Designing a nanobody against a RelE/ParE family toxin

The target is a bacterial RelE/ParE family toxin from a type II toxin-antitoxin system: MPIIYKIHLARNAERDIEYIFAYLMRERPSAAAKFIYKLEASPARLNYNPARFPKIRERTTRRHTYRRFLFLSYRLVYRIHRNKVLLLRVFHQAQLLRDLE

The starting nanobody, numbered sequentially along its chain, is: EVQLVESGGGQVETGGSLRLSCQASGSTFGTSSRAWFRQRPGKEREFVATIRYDDGSPTYGSSVKGRFTISRDNAKSTVYLQMNSLKPEDTAVYYCYAYRGLNHSWGQGTQVTVSS

Predicted starting complex, target first:
């Protein structure tokens, strides 16, 4: 049986999602529904074989392996711990990574 | 999960008013942001208004600003859309939407028809 990972949303990732969606609803409302649809599908992409997506290229000071999943113009940054996928941040692809944990 | 039930749709003349309601069931919905979207015939679903769970601040789409007002009653887990000065182009199915983090839910929609 393949291992099925539990998805945990970090507080900072929740805040990122809220800010992005609020921005899209106000400034680019046609994109807001598409963002939600793609975001809702992301746990099903990460609960199986989550190590298949690339590591981030940025250097970090922590000893964790950080990976990213791309959807639309965003990066979902996460790490794997035991049987869990910890969703840490959601960034626009042009943003610099900071405060991963 | 959370279920959303819209009500208050119907037919109204140009210049008239309607009030839509969206009642949530589930313990988490007192803490979720709510939005209204609409789908006009032959068009994609578009944003109408939102009210944030944390501070109750509203945001409106440009086509409805000044005519529509979003509000909430947290005791009833209900969000309202007061629609004034209605125009035929407001004819659409109006959907309630709740969101927080990865938890997102759509209502079934309620028809609003504005006659000339």
């Amino acid at each position: 049986m393949p291992i099925i990972y539990k998805i945990h949303l970090a507080r900072n990732a929740e805040r990122d999602i809220e800010y992005i969606f609020a921005y899209l609803m106000r400034e680019r409302p046609s994109a807001a529904a598409k963002f939600i649809y793609k975001l809702e599908a992301s746990p099903a992409r990460l609960n199986y074989n989550p190590a298949r997506f690339p590591k981030i290229r940025e250097r970090t000071t922590r000893r964790h392996t950080y990976r990213r999943f791309l959807f639309l113009s965003y990066r979902l940054v996460y790490r794997i711990h035991r049987n869990k996928v910890l969703l840490l941040r959601v960034f626009h692809q042009a943003q610099l990574l900071r405060d991963l944990e | 999960e959370v279920q959303l039930v819209e009500s208050g749709g119907g037919q109204v003349e140009t210049g008239g008013s309607l009030r839509l309601s969206c009642q949530a069931s589930g313990s988490t919905f007192g803490t979720s942001s709510r939005a209204w979207f609409r789908q006009r015939p032959g068009k994609e679903r578009e944003f109408v208004a939102t009210i944030r769970y944390d501070d109750g601040s509203p945001t409106y789409g440009s086509s409805v600003k000044g005519r529509f007002t979003i509000s909430r009653d947290n005791a009833k887990s209900t969000v309202y859309l007061q629609m004034n000065s209605l125009k035929p182009e407001d004819t659409a199915v109006y959907y309630c939407y709740a969101y927080r983090g990865l938890n997102h839910s759509w209502g079934q929609g309620t028809q609003v028809t504005v006659s000339s």

All structures and effects on binding here are a prediction model's best guesses, not measurements.

Which way does L102S shift affinity, given that the binder's L102, in CDR3, rests against the target's L39? Downward, by prediction. The model no longer places the nanobody confidently, perhaps because a small, polar serine covers a hydrophobic surface poorly. The starting design remains the incumbent, the best so far.

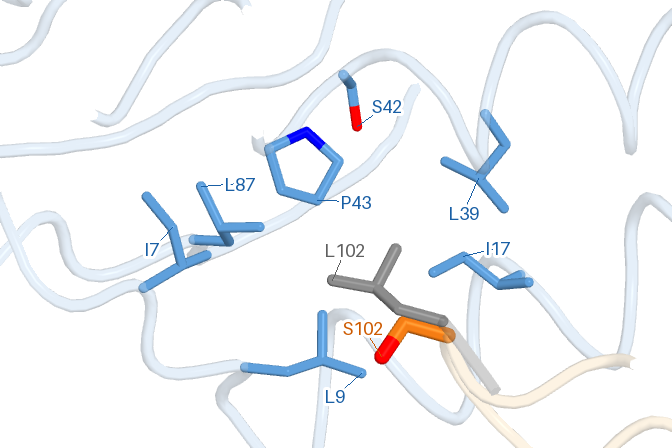
L102S laid onto the earlier pose near the target's L9, L39 and P43, with the old side chain gray, the new one orange and target residues blue. Only one of the repeated predictions is pictured each time, with dashes for its possible hydrogen bonds; the text counts only contacts that most of the models share.

H104, also in CDR3, lies against the target's I36 and E40, so how does H104T compare with the incumbent? Binding is likely comparable. Threonine gives up I36 but hydrogen bonds to E40, which may balance the loss. Histidine stays.

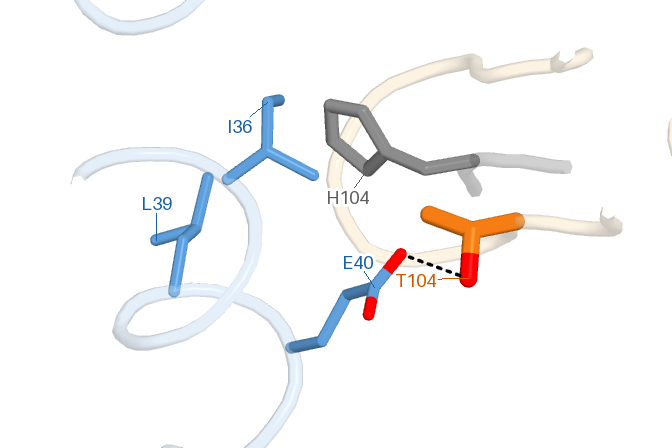
H104T with the target's I36, L39 and E40.

In CDR3, R100 forms a salt bridge with the target's E14, and the backbone of G101 hydrogen bonds to its E18. Do R100Q and G101L together enhance affinity? No, predicted affinity is diminished, and neither is kept. The mutant has no reliable pose. Losing the charge or crowding the loop could each be responsible.

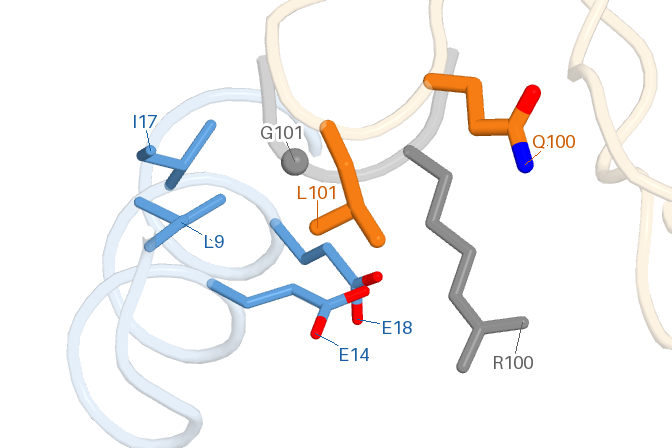
R100Q and G101L with the target's E14, I17 and E18.

Does L102F, replacing the leucine that touches the target's L39, improve, impair or maintain binding? It likely improves it. Phenylalanine retains that contact and also reaches the target's L9, P43 and L87, suggesting a hydrophobic pocket that leucine only partly fills. This mutant becomes the incumbent.

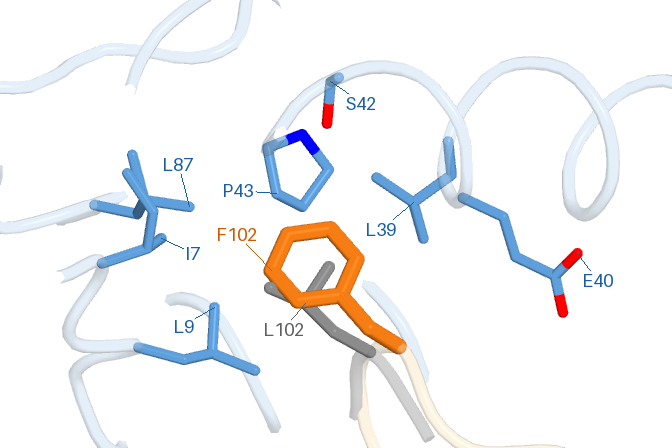
L102F among the target's L9, L39, P43 and L87.

What comes of R52I, where the CDR2 arginine only grazes the target's E18 and Y19? A predicted improvement, which carries forward. Isoleucine settles against Y19 and A22 on that target helix. The binder's D54 gains a salt bridge to the target's R15 and a hydrogen bond to Y19, while the binder's Y53 loses its hydrogen bond to the target's E14. A compact hydrophobic side chain seems to seat the loop better.

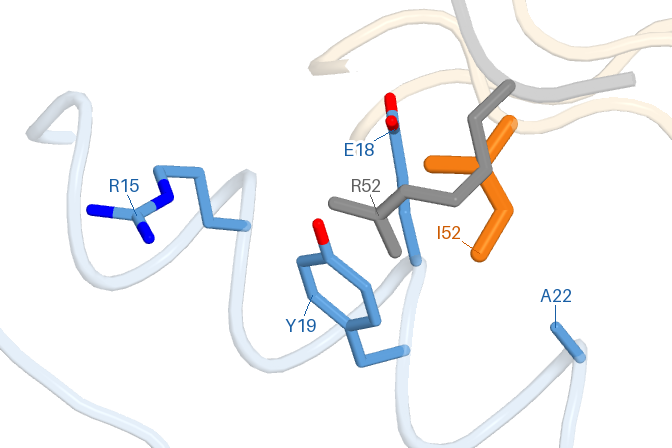
R52I with the target's R15, E18, Y19 and A22.

With F102 nestled among the target's L9, L39, P43 and L87, where does F102N send affinity? Sharply downward in the prediction, so phenylalanine stays. No convincing pose emerges. Like serine, asparagine is probably too small and polar for this pocket.

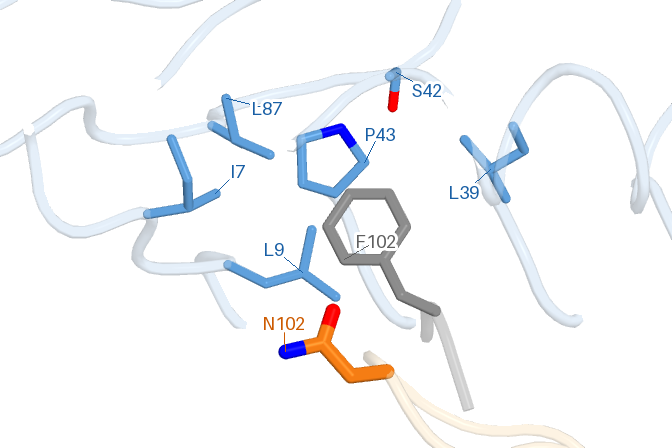
F102N laid onto the earlier pose near the target's L9, L39, P43 and L87.

The CDR3 residue Y99 contacts the target's E18, F21 and M25. How should Y99G fare against the incumbent? Binding is likely much impaired, and the substitution is dropped. The model cannot settle on a complex, plausibly because glycine leaves a cavity over F21 and loosens the loop.

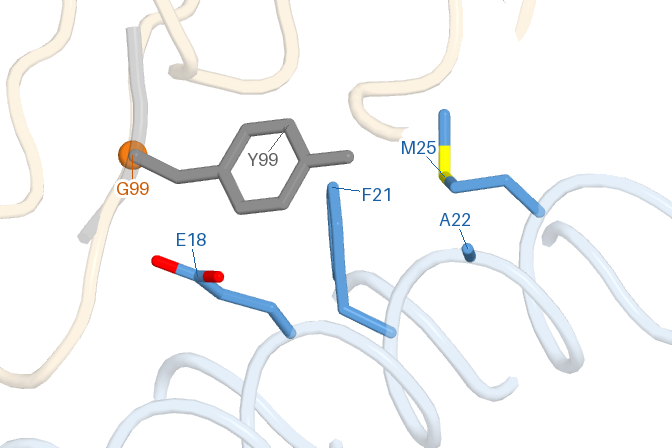
Y99G with the target's E18, F21 and M25.

T50 in CDR2 touches the target's A22 and M25, beside the patch Y99 covers. Does combining T50L with Y99L enhance affinity? Yes, it is predicted to, and both join the incumbent. L50 meets the target's F21 and A22, and L99 its F21 and I36. The binder's I52 and D54 gain contacts with the target's E18, though S33, A35 and F47 of the binder each lose an interaction. Two leucines may fit around F21 more snugly, but neither can be credited alone.

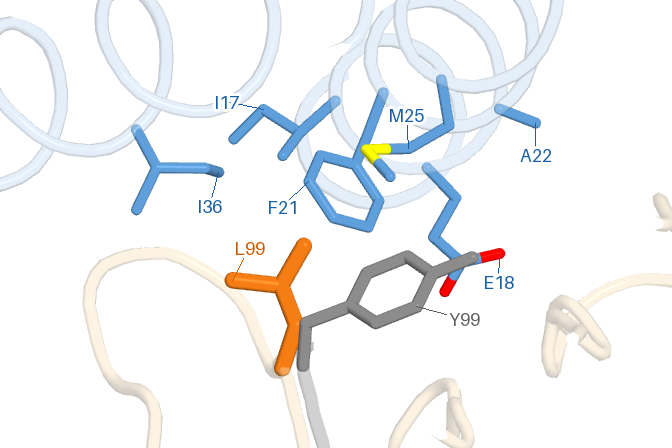
Y99L with the target's F21, M25 and I36.

Y53 in CDR2 brushes the target's R11 and E18, while R100 pairs with its E14. Do Y53I and R100F together help, hurt or maintain binding? They likely hurt it, and both are discarded. Neither new residue holds a steady contact, and the binder's D54 loses hydrogen bonds to the target's E18 and Y19 and its packing against R15. The missing salt bridge is a reasonable suspect, though Y53I may contribute.

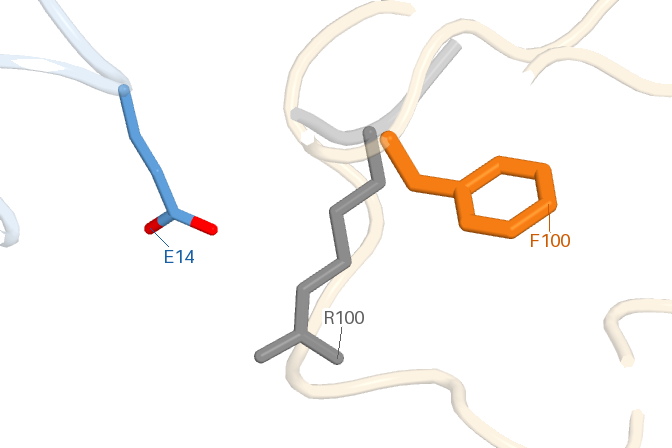
R100F beside the target's E14.

What is the result of S33R, at a CDR1 serine that just reaches the target's E18? A large predicted reduction, so serine stays. The model finds no dependable pose. Arginine might seem a natural partner for glutamate, but there may be no room for it here.

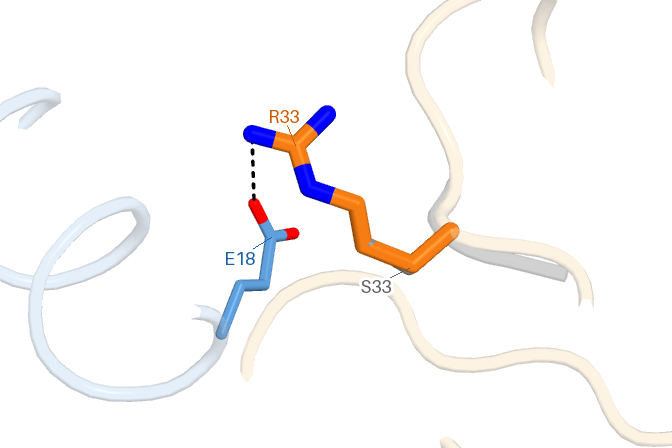
S33R beside the target's E18.

In CDR2, D55 hydrogen bonds to the target's Y19, and P58 has no lasting target contact. In which direction do D55F and P58I move affinity? Steeply downward, the model predicts, and neither is adopted. F55 merely skims the target's R15, I58 finds no partner, and the binder's L50, I52 and D54 all lose contacts. The lost hydrogen bond could matter, as could a change in loop shape without proline.

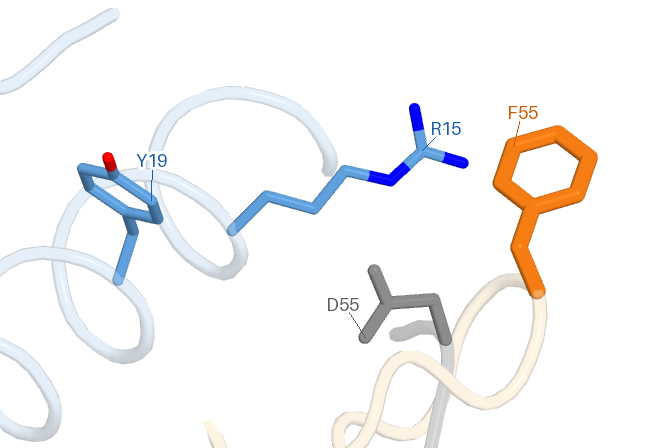
D55F with the target's R15 and Y19.

D54 in CDR2 forms salt bridges with the target's R11 and R15 and hydrogen bonds with its E18 and Y19. How does D54T measure up? Binding is likely about the same, and aspartate stays. Threonine loses the salt bridges but still lies against R15 and Y19 and adds a hydrogen bond to E18, while the binder's D55 now leans on Y19. These contacts apparently make up for the charge.

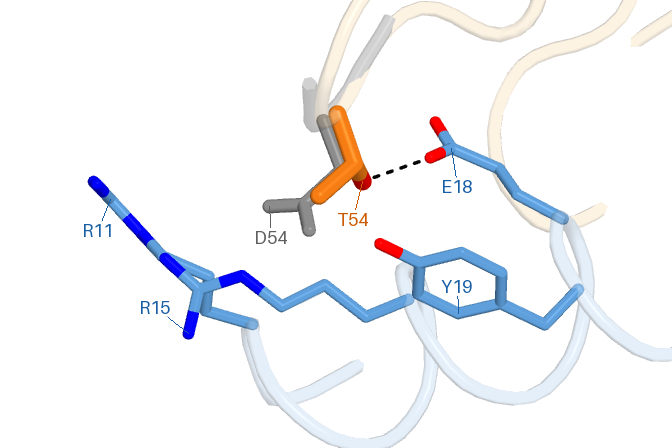
D54T with the target's R11, R15, E18 and Y19.

G101 now sits in light contact with the target's L9, I17 and L39. Does G101L alone enhance affinity? No, expected affinity is greatly diminished, and glycine stays. The nanobody cannot be placed with confidence. Despite the hydrophobic neighbors, the space may be too tight, or the loop may need a backbone shape that favors glycine.

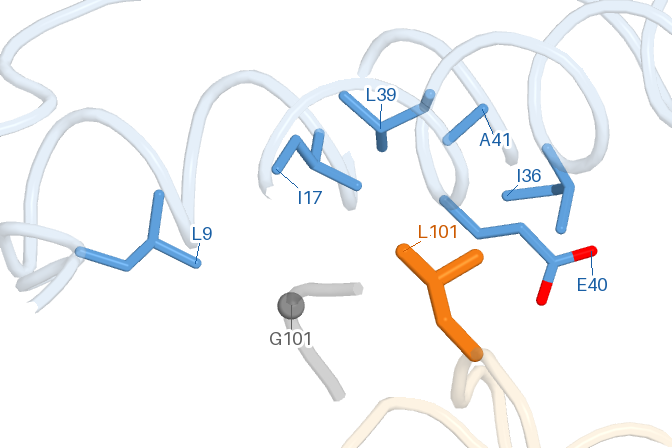
G101L laid onto the earlier pose near the target's L9, I17 and L39.

Does R100K, at the salt bridge to the target's E14, strengthen, weaken or maintain binding? It likely strengthens it, giving a new incumbent. Lysine preserves the salt bridge and also packs against E14. Its slimmer side chain may bring the same charge to a better position.

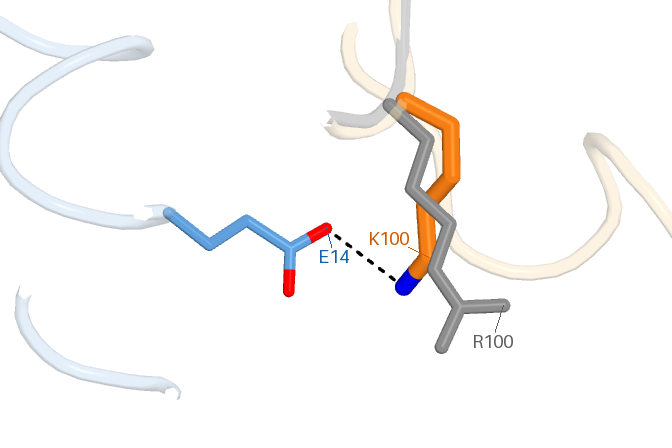
R100K beside the target's E14.

What happens with T59D, where the CDR2 threonine rests on the target's R26? Predicted binding falls heavily, so threonine remains. Aspartate does form a salt bridge with R26, and the binder's S33 and F47 gain contacts. However, its L50 leaves the target's F21, and its D54 loses hydrogen bonds to the target's E18 and Y19. The new charge pair may pull CDR2 out of a better arrangement.

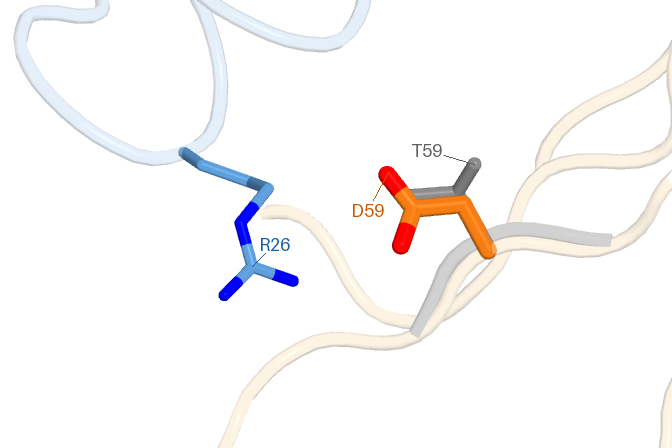
T59D beside the target's R26, with the old binder laid onto the new pose.

H104 by now touches the target's I36 and hydrogen bonds to its E40. Which way does H104I take affinity? Far downward, by prediction, and histidine is retained. Isoleucine keeps I36 but cannot hydrogen bond to E40, and backbone hydrogen bonds shift elsewhere. Since threonine was tolerated, a polar partner for E40 appears to matter more than packing on I36.

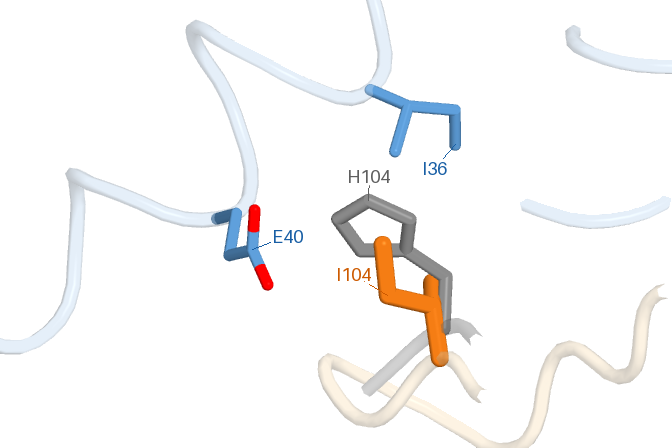
H104I with the target's I36 and E40.

S33 grazes the target's E18, and G101 its L9, E14, I17 and L39. How do S33T and G101V together compare with the incumbent? Binding is likely much worse, and both are left out. T33 presses on E18 and V101 on L9, I17 and L39, but the binder's F102 loses L9, its K100 stops packing on E14, and its D54 loses the backbone bond to E18. Added bulk may displace the loops, though the two effects cannot be separated.

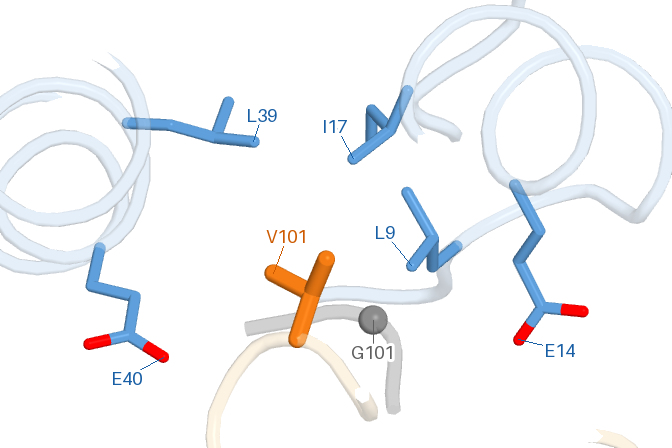
G101V with the target's L9, E14, I17 and L39.

The best design carries T50L, R52I, Y99L, R100K and L102F, has a confidently modelled interface, and is predicted to bind far better than the start: EVQLVESGGGQVETGGSLRLSCQASGSTFGTSSRAWFRQRPGKEREFVALIIYDDGSPTYGSSVKGRFTISRDNAKSTVYLQMNSLKPEDTAVYYCYALKGFNHSWGQGTQVTVSS

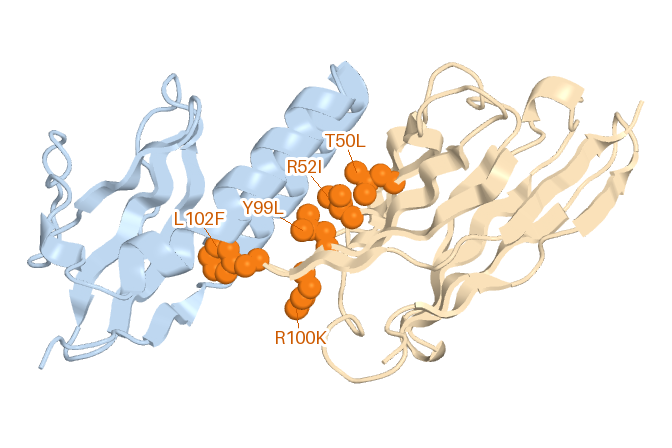
The final complex, with the target pale blue, the binder pale orange and the side chains that differ from the start as orange spheres.

The predictions favor hydrophobic side chains on two parts of this target. The pocket formed by its L9, L39, P43 and L87 prefers phenylalanine at binder position 102. The surface around its Y19, F21, A22, M25 and I36 suits isoleucine at 52 and the leucine pair at 50 and 99, supported by the binder's F37, F47 and Y97.

Around these patches, the model favors a positive charge at binder position 100, best as lysine, for the target's E14, and a hydrogen-bonding residue at 104 for its E40. The binder's D54 and D55 engage the target's R15, E18 and Y19, with threonine a comparable option at 54. The predictions argue against small polar residues at 102, glycine at 99, aspartate at 59, and bulk at 33 or 101, where serine and glycine remain the favored choices.